Mutations in a minibinder directed at an AraC-type transcription regulator from Trichococcus

A glutamate at the head of an acidic Glu-Glu-Asp loop marks the site considered here, on an AraC-type helix-turn-helix transcription regulator from Trichococcus. Nearby helices add further glutamates, along with a leucine and a methionine that lie side by side.

The target sequence, which may represent one domain of the protein, was: MVYEYCAAVRDFSTRHYSLLVKKAVNYIHMHLEEDLSLSIIADELYVNASHLSRKFKAETSKSIVDYINQKRIEEAKRYLERGNVSITEVALMVGFNDLNYFSRVFKKTTSLSPSQYSKHCFTET

The starting design, a minibinder of 80 residues, was: GLDLRRPADRRAYDSLRGRLNRAFAPYQRLHAAARSRAERALVYRIFLRRLRRIYLEVAENPGLRAVWREIAGRQRRAAQ

Predicted complex (target, then binder):
């Protein structure tokens, strides 16, 4: 029941995005590990960066940077939950190139450092 | 075939070339900054993983394969 609702809500929420924002979200998803920025995405979609920034924020309630970081942290959580991969390697696999920045974003997003999150996943079983 | 005079083909070329260049820039910095053999090996492994994902996309798409061959050919000529 909750799983089915969450899946349906996810599909429903992307359904109402404008074509431009859908293209940006899809580009982010397909290229998550790569160097991404507002300017890179705007260039790839052949649109003005200020226009993309305003429209993306209006429709998703997040800046492109915050959206990218959120998606990278979601993926990082999955790697940490599986174990057998160092914090440094997880950060690099999800597209961060600076471990200190990764740790700050991770803690901002999850309220736990990557190390604390990893310990939580394994000490709670 | 690929014709870089056509705007769509030029866009595909610039896009793929940009992705490859952006993949190399972080690798060069991280590899140069690595303080140990283990750190360099990790950086190299991550770089290969990122390139493999780009290459798999190229391999699945005949249009991108043509673009890839053009980029590689120009890189070889520039290296002399």
């Amino acid at each position: 029941m909750v799983y089915e609702y969450c899946a349906a809500v996810r599909d429903f929420s992307t359904r109402h995005y404008s074509l431009l924002v859908k293209k940006a979200v899809n580009y982010i998803h397909m290229h998550l590990e790569e160097d991404l920025s507002l300017s890179i995405i705007a260039d790839e979609l052949y649109v003005n960066a200020s226009h993309l920034s305003r429209k993306f924020k209006a429709e998703t309630s997040k800046s492109i940077v915050d959206y990218i970081n959120q998606k990278r942290i979601e993926e990082a959580k999955r790697y940490l939950e599986r174990g057998n991969v160092s914090i440094t390697e997880v950060a690099l696999m999800v597209g961060f190139n600076d471990l200190n920045y990764f740790s700050r974003v991770f803690k901002k997003t999850t309220s736990l450092s990557p190390s604390q999150y990893s310990k939580h996943c394994f000490t709670e079983t | 075939g690929l014709d870089l005079r056509r705007p769509a083909d030029r866009r595909a070329y610039d896009s793929l070339r940009g992705r490859l260049n952006r993949a190399f820039a972080p690798y060069q910095r991280l590899h140069a900054a690595a303080r140990s053999r283990a750190e360099r090996a990790l950086v190299y492994r991550i770089f290969l993983r990122r390139l493999r994902r780009i290459y798999l996309e190229v391999a699945e798409n005949p249009g991108l394969r043509a673009v890839w061959r053009e980029i590689a050919g120009r890189q070889r000529r520039a290296a002399q």

All structures and all effects on binding described here were computed by structure prediction, and none was measured in a laboratory.

The starting binder met the target with two helices. On its first helix, Arg11 rested against target Tyr46, Ser15 hydrogen-bonded to target Glu44, and Arg19 engaged target His31 and Glu34. Binder Arg22 lay against target Asp35 and Ile40 while forming a salt bridge with Glu44, and binder Pro26 and Leu30 touched target Asn97. On the second helix, binder Leu42 and Ile46 covered the target surface around Leu92, and binder Arg45 paired with target Glu89. Binder Arg49 and Arg53 reached target Glu33, and binder Arg50 reached target Leu92 and Asn97. Each step made one mutation in the running best, which at first was the starting design.

The first step was R50V, and the predicted affinity for the target fell far below that of the running best. Arg50, on the binder's second helix, had hydrogen-bonded to target Asn97 and to the backbone of target Leu92. With valine there, the binder could not be placed reliably on the target. Valine is short and its side chain donates no hydrogen bonds, so the loss probably reflected the removal of these polar links.

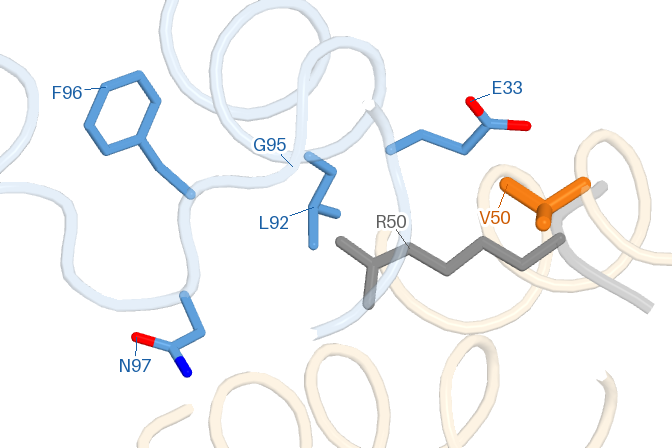
R50V is shown near target Glu33, Leu92, Gly95, Phe96 and Asn97, with the old side chain in gray, the new one in orange and the target residues in blue. The close-ups each come from a single predicted structure, whose polar contacts are dashed; the description keeps to bonds found in a majority of the models.

In comparison to the running best, the binder carrying R53E showed a large loss of predicted affinity. Arg53, one turn further along the second helix, had lain against target Glu33 and formed a salt bridge with it. The variant had no well-defined binding mode. A carboxylate here would face the target's acidic loop, making charge repulsion a likely cause.

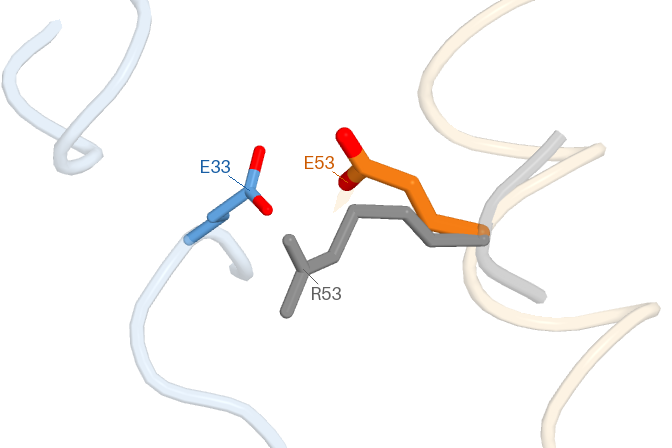
R53E is shown beside target Glu33, with the variant superimposed on the pose of the earlier design.

Introducing R49Q into the binder lowered its computed affinity. From the second helix, Arg49 had formed a salt bridge with target Glu33, hydrogen-bonded to target Tyr79 and the backbone of Met93, and leaned on Met93 itself. Glutamine kept no consistent contact with the target. Although it can donate hydrogen bonds, it is shorter and uncharged, and presumably could not span these partners.

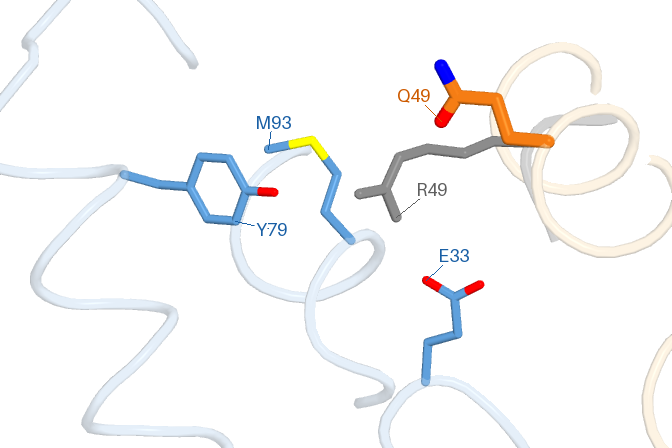
R49Q is shown with target Glu33, Tyr79 and Met93.

R11V appeared to impair binding severely in the prediction. Arg11, on the binder's first helix, had rested against target Tyr46, whereas the valine variant gave no dependable model of the complex. Arginine can lay its long chain and flat, cationic head along an aromatic ring, an arrangement that a small branched side chain is unlikely to reproduce.

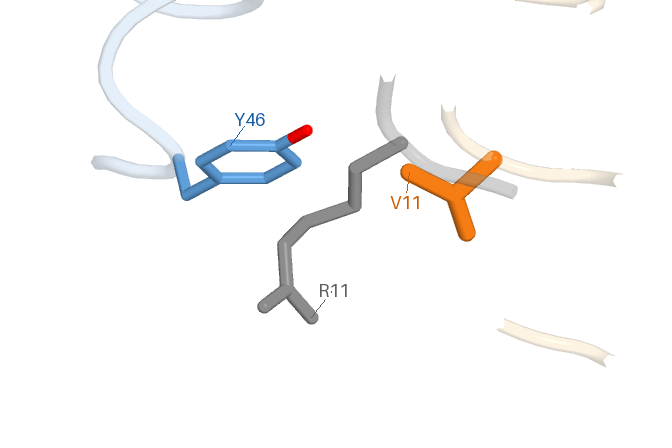
R11V is shown next to target Tyr46.

The next step placed R11E at the same position, and modelled affinity dropped sharply relative to the running best. The binder's placement was again uncertain, so no replacement for the contact with target Tyr46 could be identified. Glutamate is longer and more polar than valine but carries a negative charge. The two results suggested that arginine's reach, its positive charge or both mattered beside this ring.

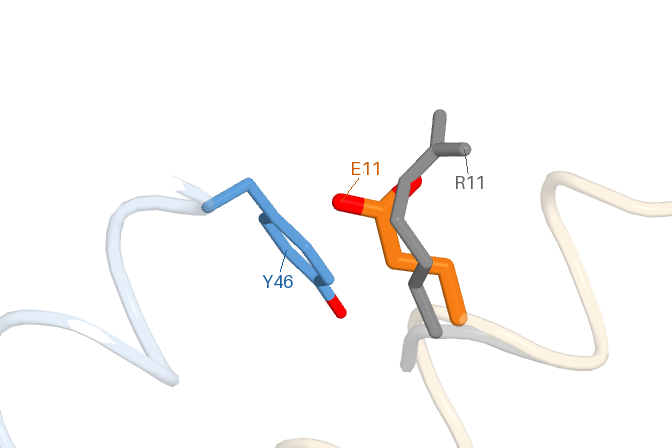
R11E is shown with target Tyr46, after overlaying the variant on the earlier design's pose.

Compared with the running best, the binder carrying R49S showed a loss of predicted affinity. The network that binder Arg49 had made with target Glu33, Tyr79 and Met93 gave way to a complex that could not be modelled with confidence. Serine's hydroxyl sits close to the backbone and, like glutamine's amide, probably fell short of those residues.

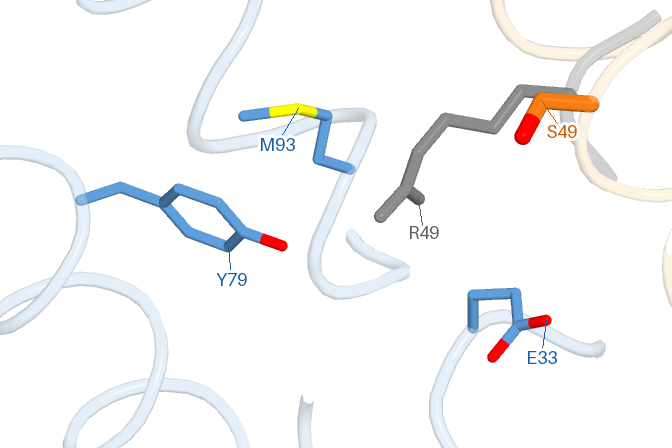
R49S is shown alongside target Glu33, Tyr79 and Met93.

Introducing L42P greatly lowered the binder's expected affinity. Leu42, on the second helix, had nestled against target Thr88, Glu89 and Leu92, and the proline variant found no settled orientation on the target. Proline offers less nonpolar reach and lacks the backbone amide hydrogen used within a helix. Lost packing and a distorted helix were both plausible, and this step did not separate them.

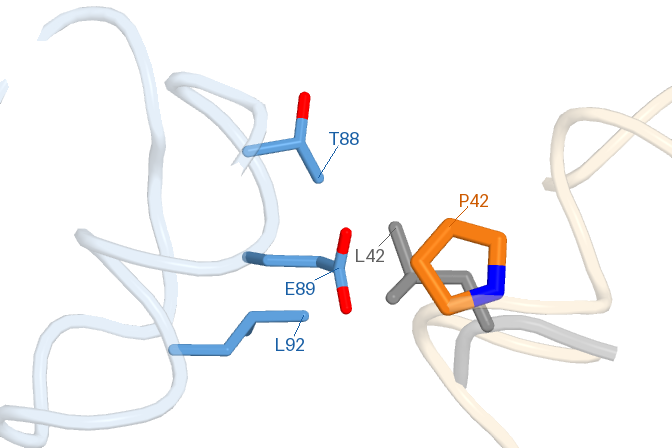
L42P is shown with target Thr88, Glu89 and Leu92.

I46V appeared to weaken binding in the model. Like the isoleucine it replaced on the second helix, valine touched target Leu92 and Met93, but the neighbouring binder Leu42 lost its contact with target Leu92. Valine is smaller by only a methylene group, which suggested that this hydrophobic patch was sensitive to how completely it was covered.

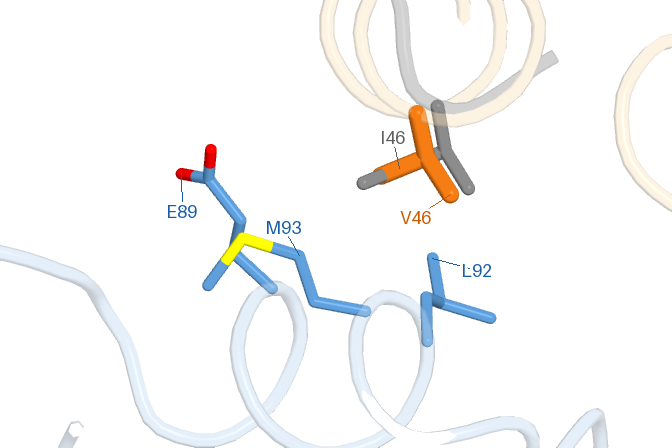
I46V is shown near target Glu89, Leu92 and Met93.

The following step was R53Y, for which predicted affinity was much lower than that of the running best. Binder Arg53 had both packed and paired with target Glu33, and with tyrosine no trustworthy arrangement of the complex emerged. Tyrosine is uncharged, so the repulsion proposed for glutamate did not apply. Its bulky, rigid ring may instead have fitted poorly against the acidic loop.

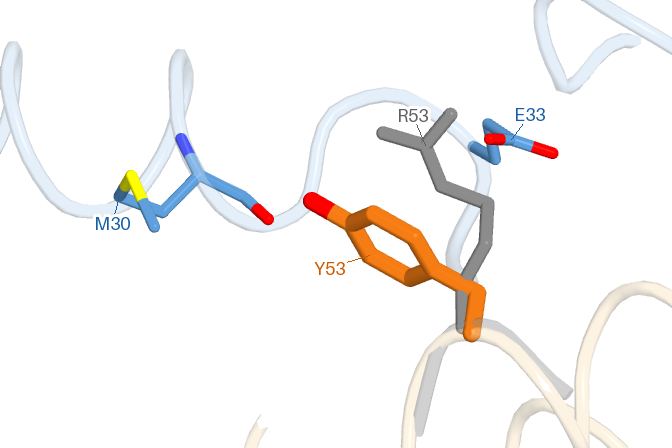
R53Y is shown with target Met30 and Glu33, the variant having been placed on the earlier design's pose.

Against the running best, the binder carrying R49A showed a loss of computed affinity. Alanine made no lasting contact where arginine had joined target Glu33, Tyr79 and Met93. Glutamine, serine and alanine had now all fared worse, consistent with a need for both length and a charged, hydrogen-bonding tip. The starting design remained the running best.

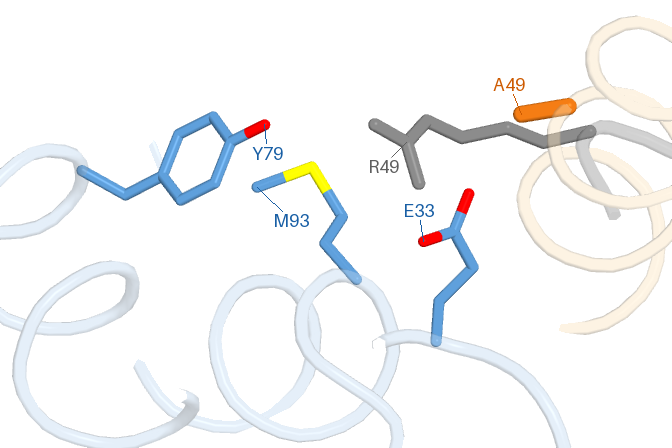
R49A is shown facing target Glu33, Tyr79 and Met93.

Introducing P26N into the binder raised its predicted affinity by a large margin. Pro26, in the first helix, had simply rested on target Asn97, whereas asparagine formed a hydrogen bond with it. Binder Arg50 also exchanged its hydrogen bond to target Asn97 for one to the backbone of target Glu33, and binder Leu42 lost contact with target Thr88. The gain may have come from pairing one amide with another, from relieving the helix of a proline, or from the shift at Arg50. P26N was carried forward in the new running best.

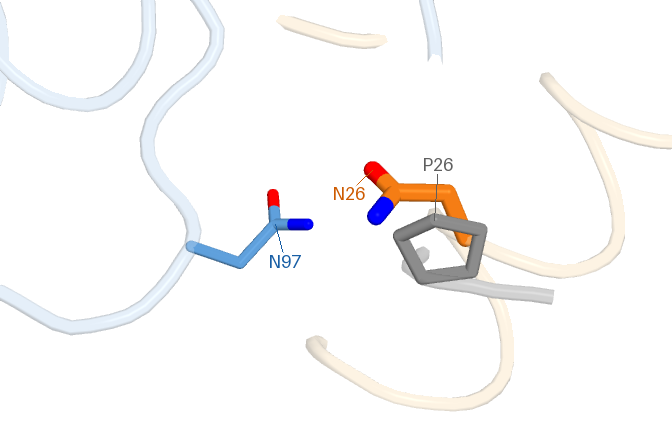
P26N is shown beside target Asn97.

R29H appeared to have essentially no effect on modelled binding. Arg29, on the binder's first helix, had only grazed target Asn97, and histidine made no persistent contact. There was probably little to lose at this position in that design, and the mutation was not retained.

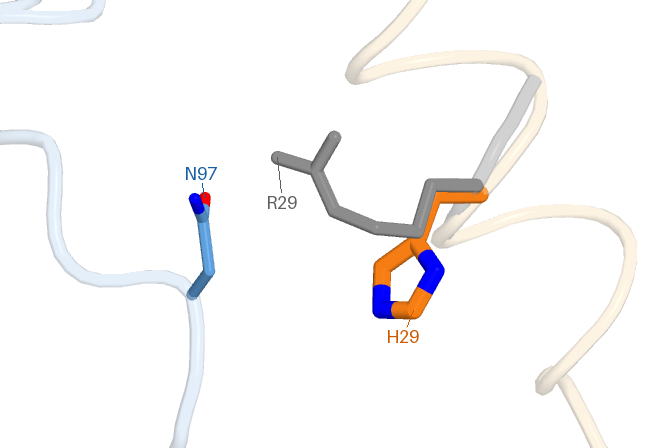
R29H is shown with target Asn97.

The next step was I54M, which raised predicted affinity relative to the running best. Ile54, on the second helix, had scarcely reached target Glu34, whereas methionine packed against it. A longer, flexible side chain can lie along the methylene groups of a glutamate, which may explain the gain. Elsewhere, binder Arg29 acquired a salt bridge with target Asp35, while binder Glu57 came close to the like charge of target Glu34, a possible cost. The running best now carried P26N and I54M.

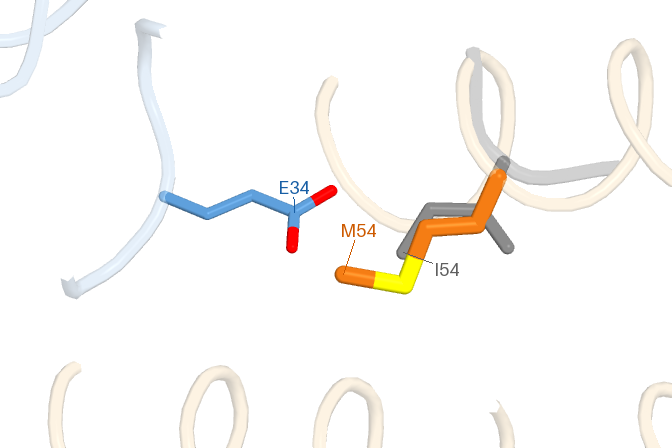
I54M is shown next to target Glu34.

In comparison to this running best, the binder carrying S15D showed a steep loss of expected affinity. Ser15, on the first helix, had hydrogen-bonded to target Glu44, and the aspartate variant could not be positioned with any certainty. Replacing a hydroxyl donor with a carboxylate probably both removed that bond and set like charges against each other.

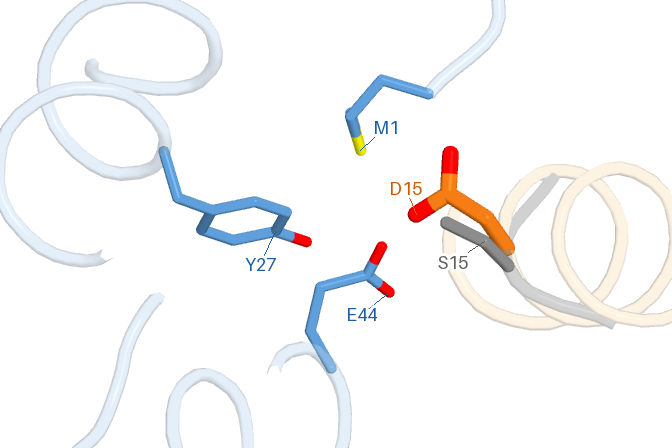
S15D is shown with target Met1, Tyr27 and Glu44.

Introducing R53N kept the binder's computed affinity about the same. Asparagine hydrogen-bonded to target Glu33 in place of arginine's packing and salt bridge, and binder Arg29 lost its salt bridge with target Asp35. A positive charge at position 53 therefore seemed dispensable if a compact donor could still engage Glu33. Glutamate and tyrosine had been tried before P26N and I54M were present, however, so the comparison with them was imperfect. The running best retained Arg53.

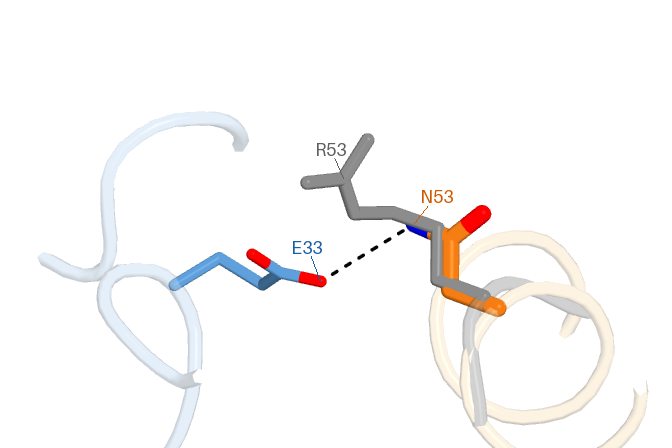
R53N is shown beside target Glu33.

R6N appeared to leave predicted binding about where it was. Position 6 lay in a binder loop, and neither residue made a regular contact with the target. Binder Arg29 lost its salt bridge with target Asp35, and binder Arg49 its packing against target Met93, changes that no contact at position 6 explained. The mutation was not carried forward.

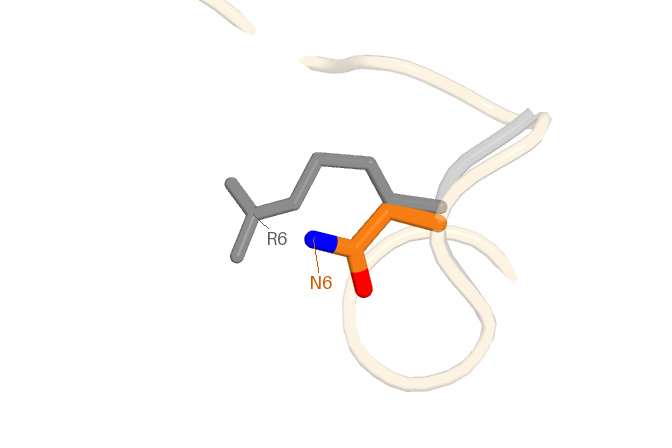
R6N is shown with no target residue near enough to be drawn.

With R19K, modelled affinity fell far below that of the running best. Arg19, on the first helix, had packed against target His31, hydrogen-bonded to it and formed a salt bridge with target Glu34. The lysine variant yielded no convincing bound arrangement despite keeping the positive charge. Arginine's broad, planar guanidinium group can probably serve both partners at once in a way that lysine's amino group cannot.

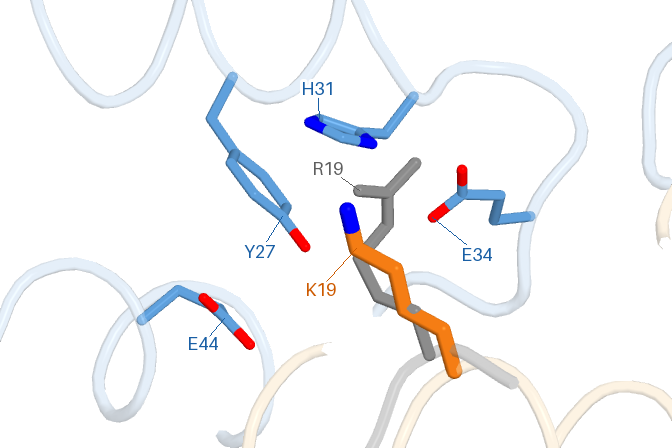
R19K is shown with target Tyr27, His31, Glu34 and Glu44.

The best design overall carried P26N and I54M. It was predicted to bind far better than the starting design, and its interface was modelled with confidence.

Its sequence was: GLDLRRPADRRAYDSLRGRLNRAFANYQRLHAAARSRAERALVYRIFLRRLRRMYLEVAENPGLRAVWREIAGRQRRAAQ

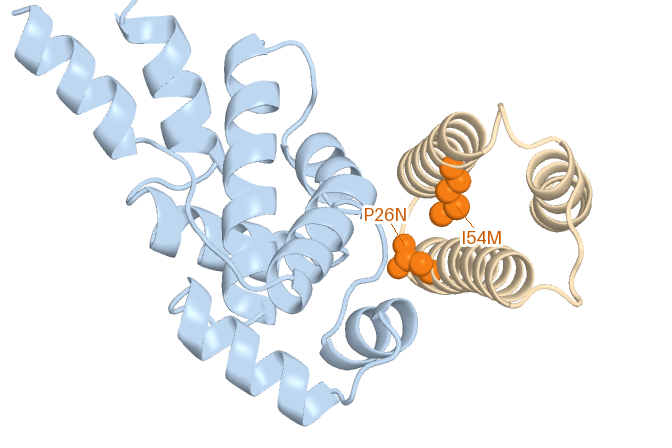
The whole final complex is shown with the target in pale blue, the binder in pale orange and the side chains changed by P26N and I54M as orange spheres.

Taken together, the predictions favored a binder that presents arginines and neutral hydrogen-bond donors to this acidic site. On the first helix, they favored arginine at 11 against target Tyr46, serine at 15 for target Glu44, arginine rather than lysine at 19 for target His31 and Glu34, and asparagine rather than proline at 26 for target Asn97. On the second helix, they favored leucine at 42 and isoleucine at 46 over the target's Leu92 and Met93 patch, and methionine at 54 against target Glu34. Arginine was preferred at 49, where it ended up contacting target Tyr79 and Met93, and at 50, where it bonded to the target backbone at Glu33 and Leu92. Position 53 accepted arginine or asparagine opposite target Glu33. Binder Arg22, Leu30 and Arg45 also lay in the interface but were never varied, while positions 6 and 29 tolerated the one substitution tried at each.

The predictions disfavored acidic side chains at binder positions 11, 15 and 53, tyrosine at 53, proline at 42, and shorter side chains at 11, 46, 49 and 50. Even conservative exchanges at established contacts reduced predicted affinity, whereas the gains arose where a simple or marginal contact gave way to a hydrogen bond or closer packing.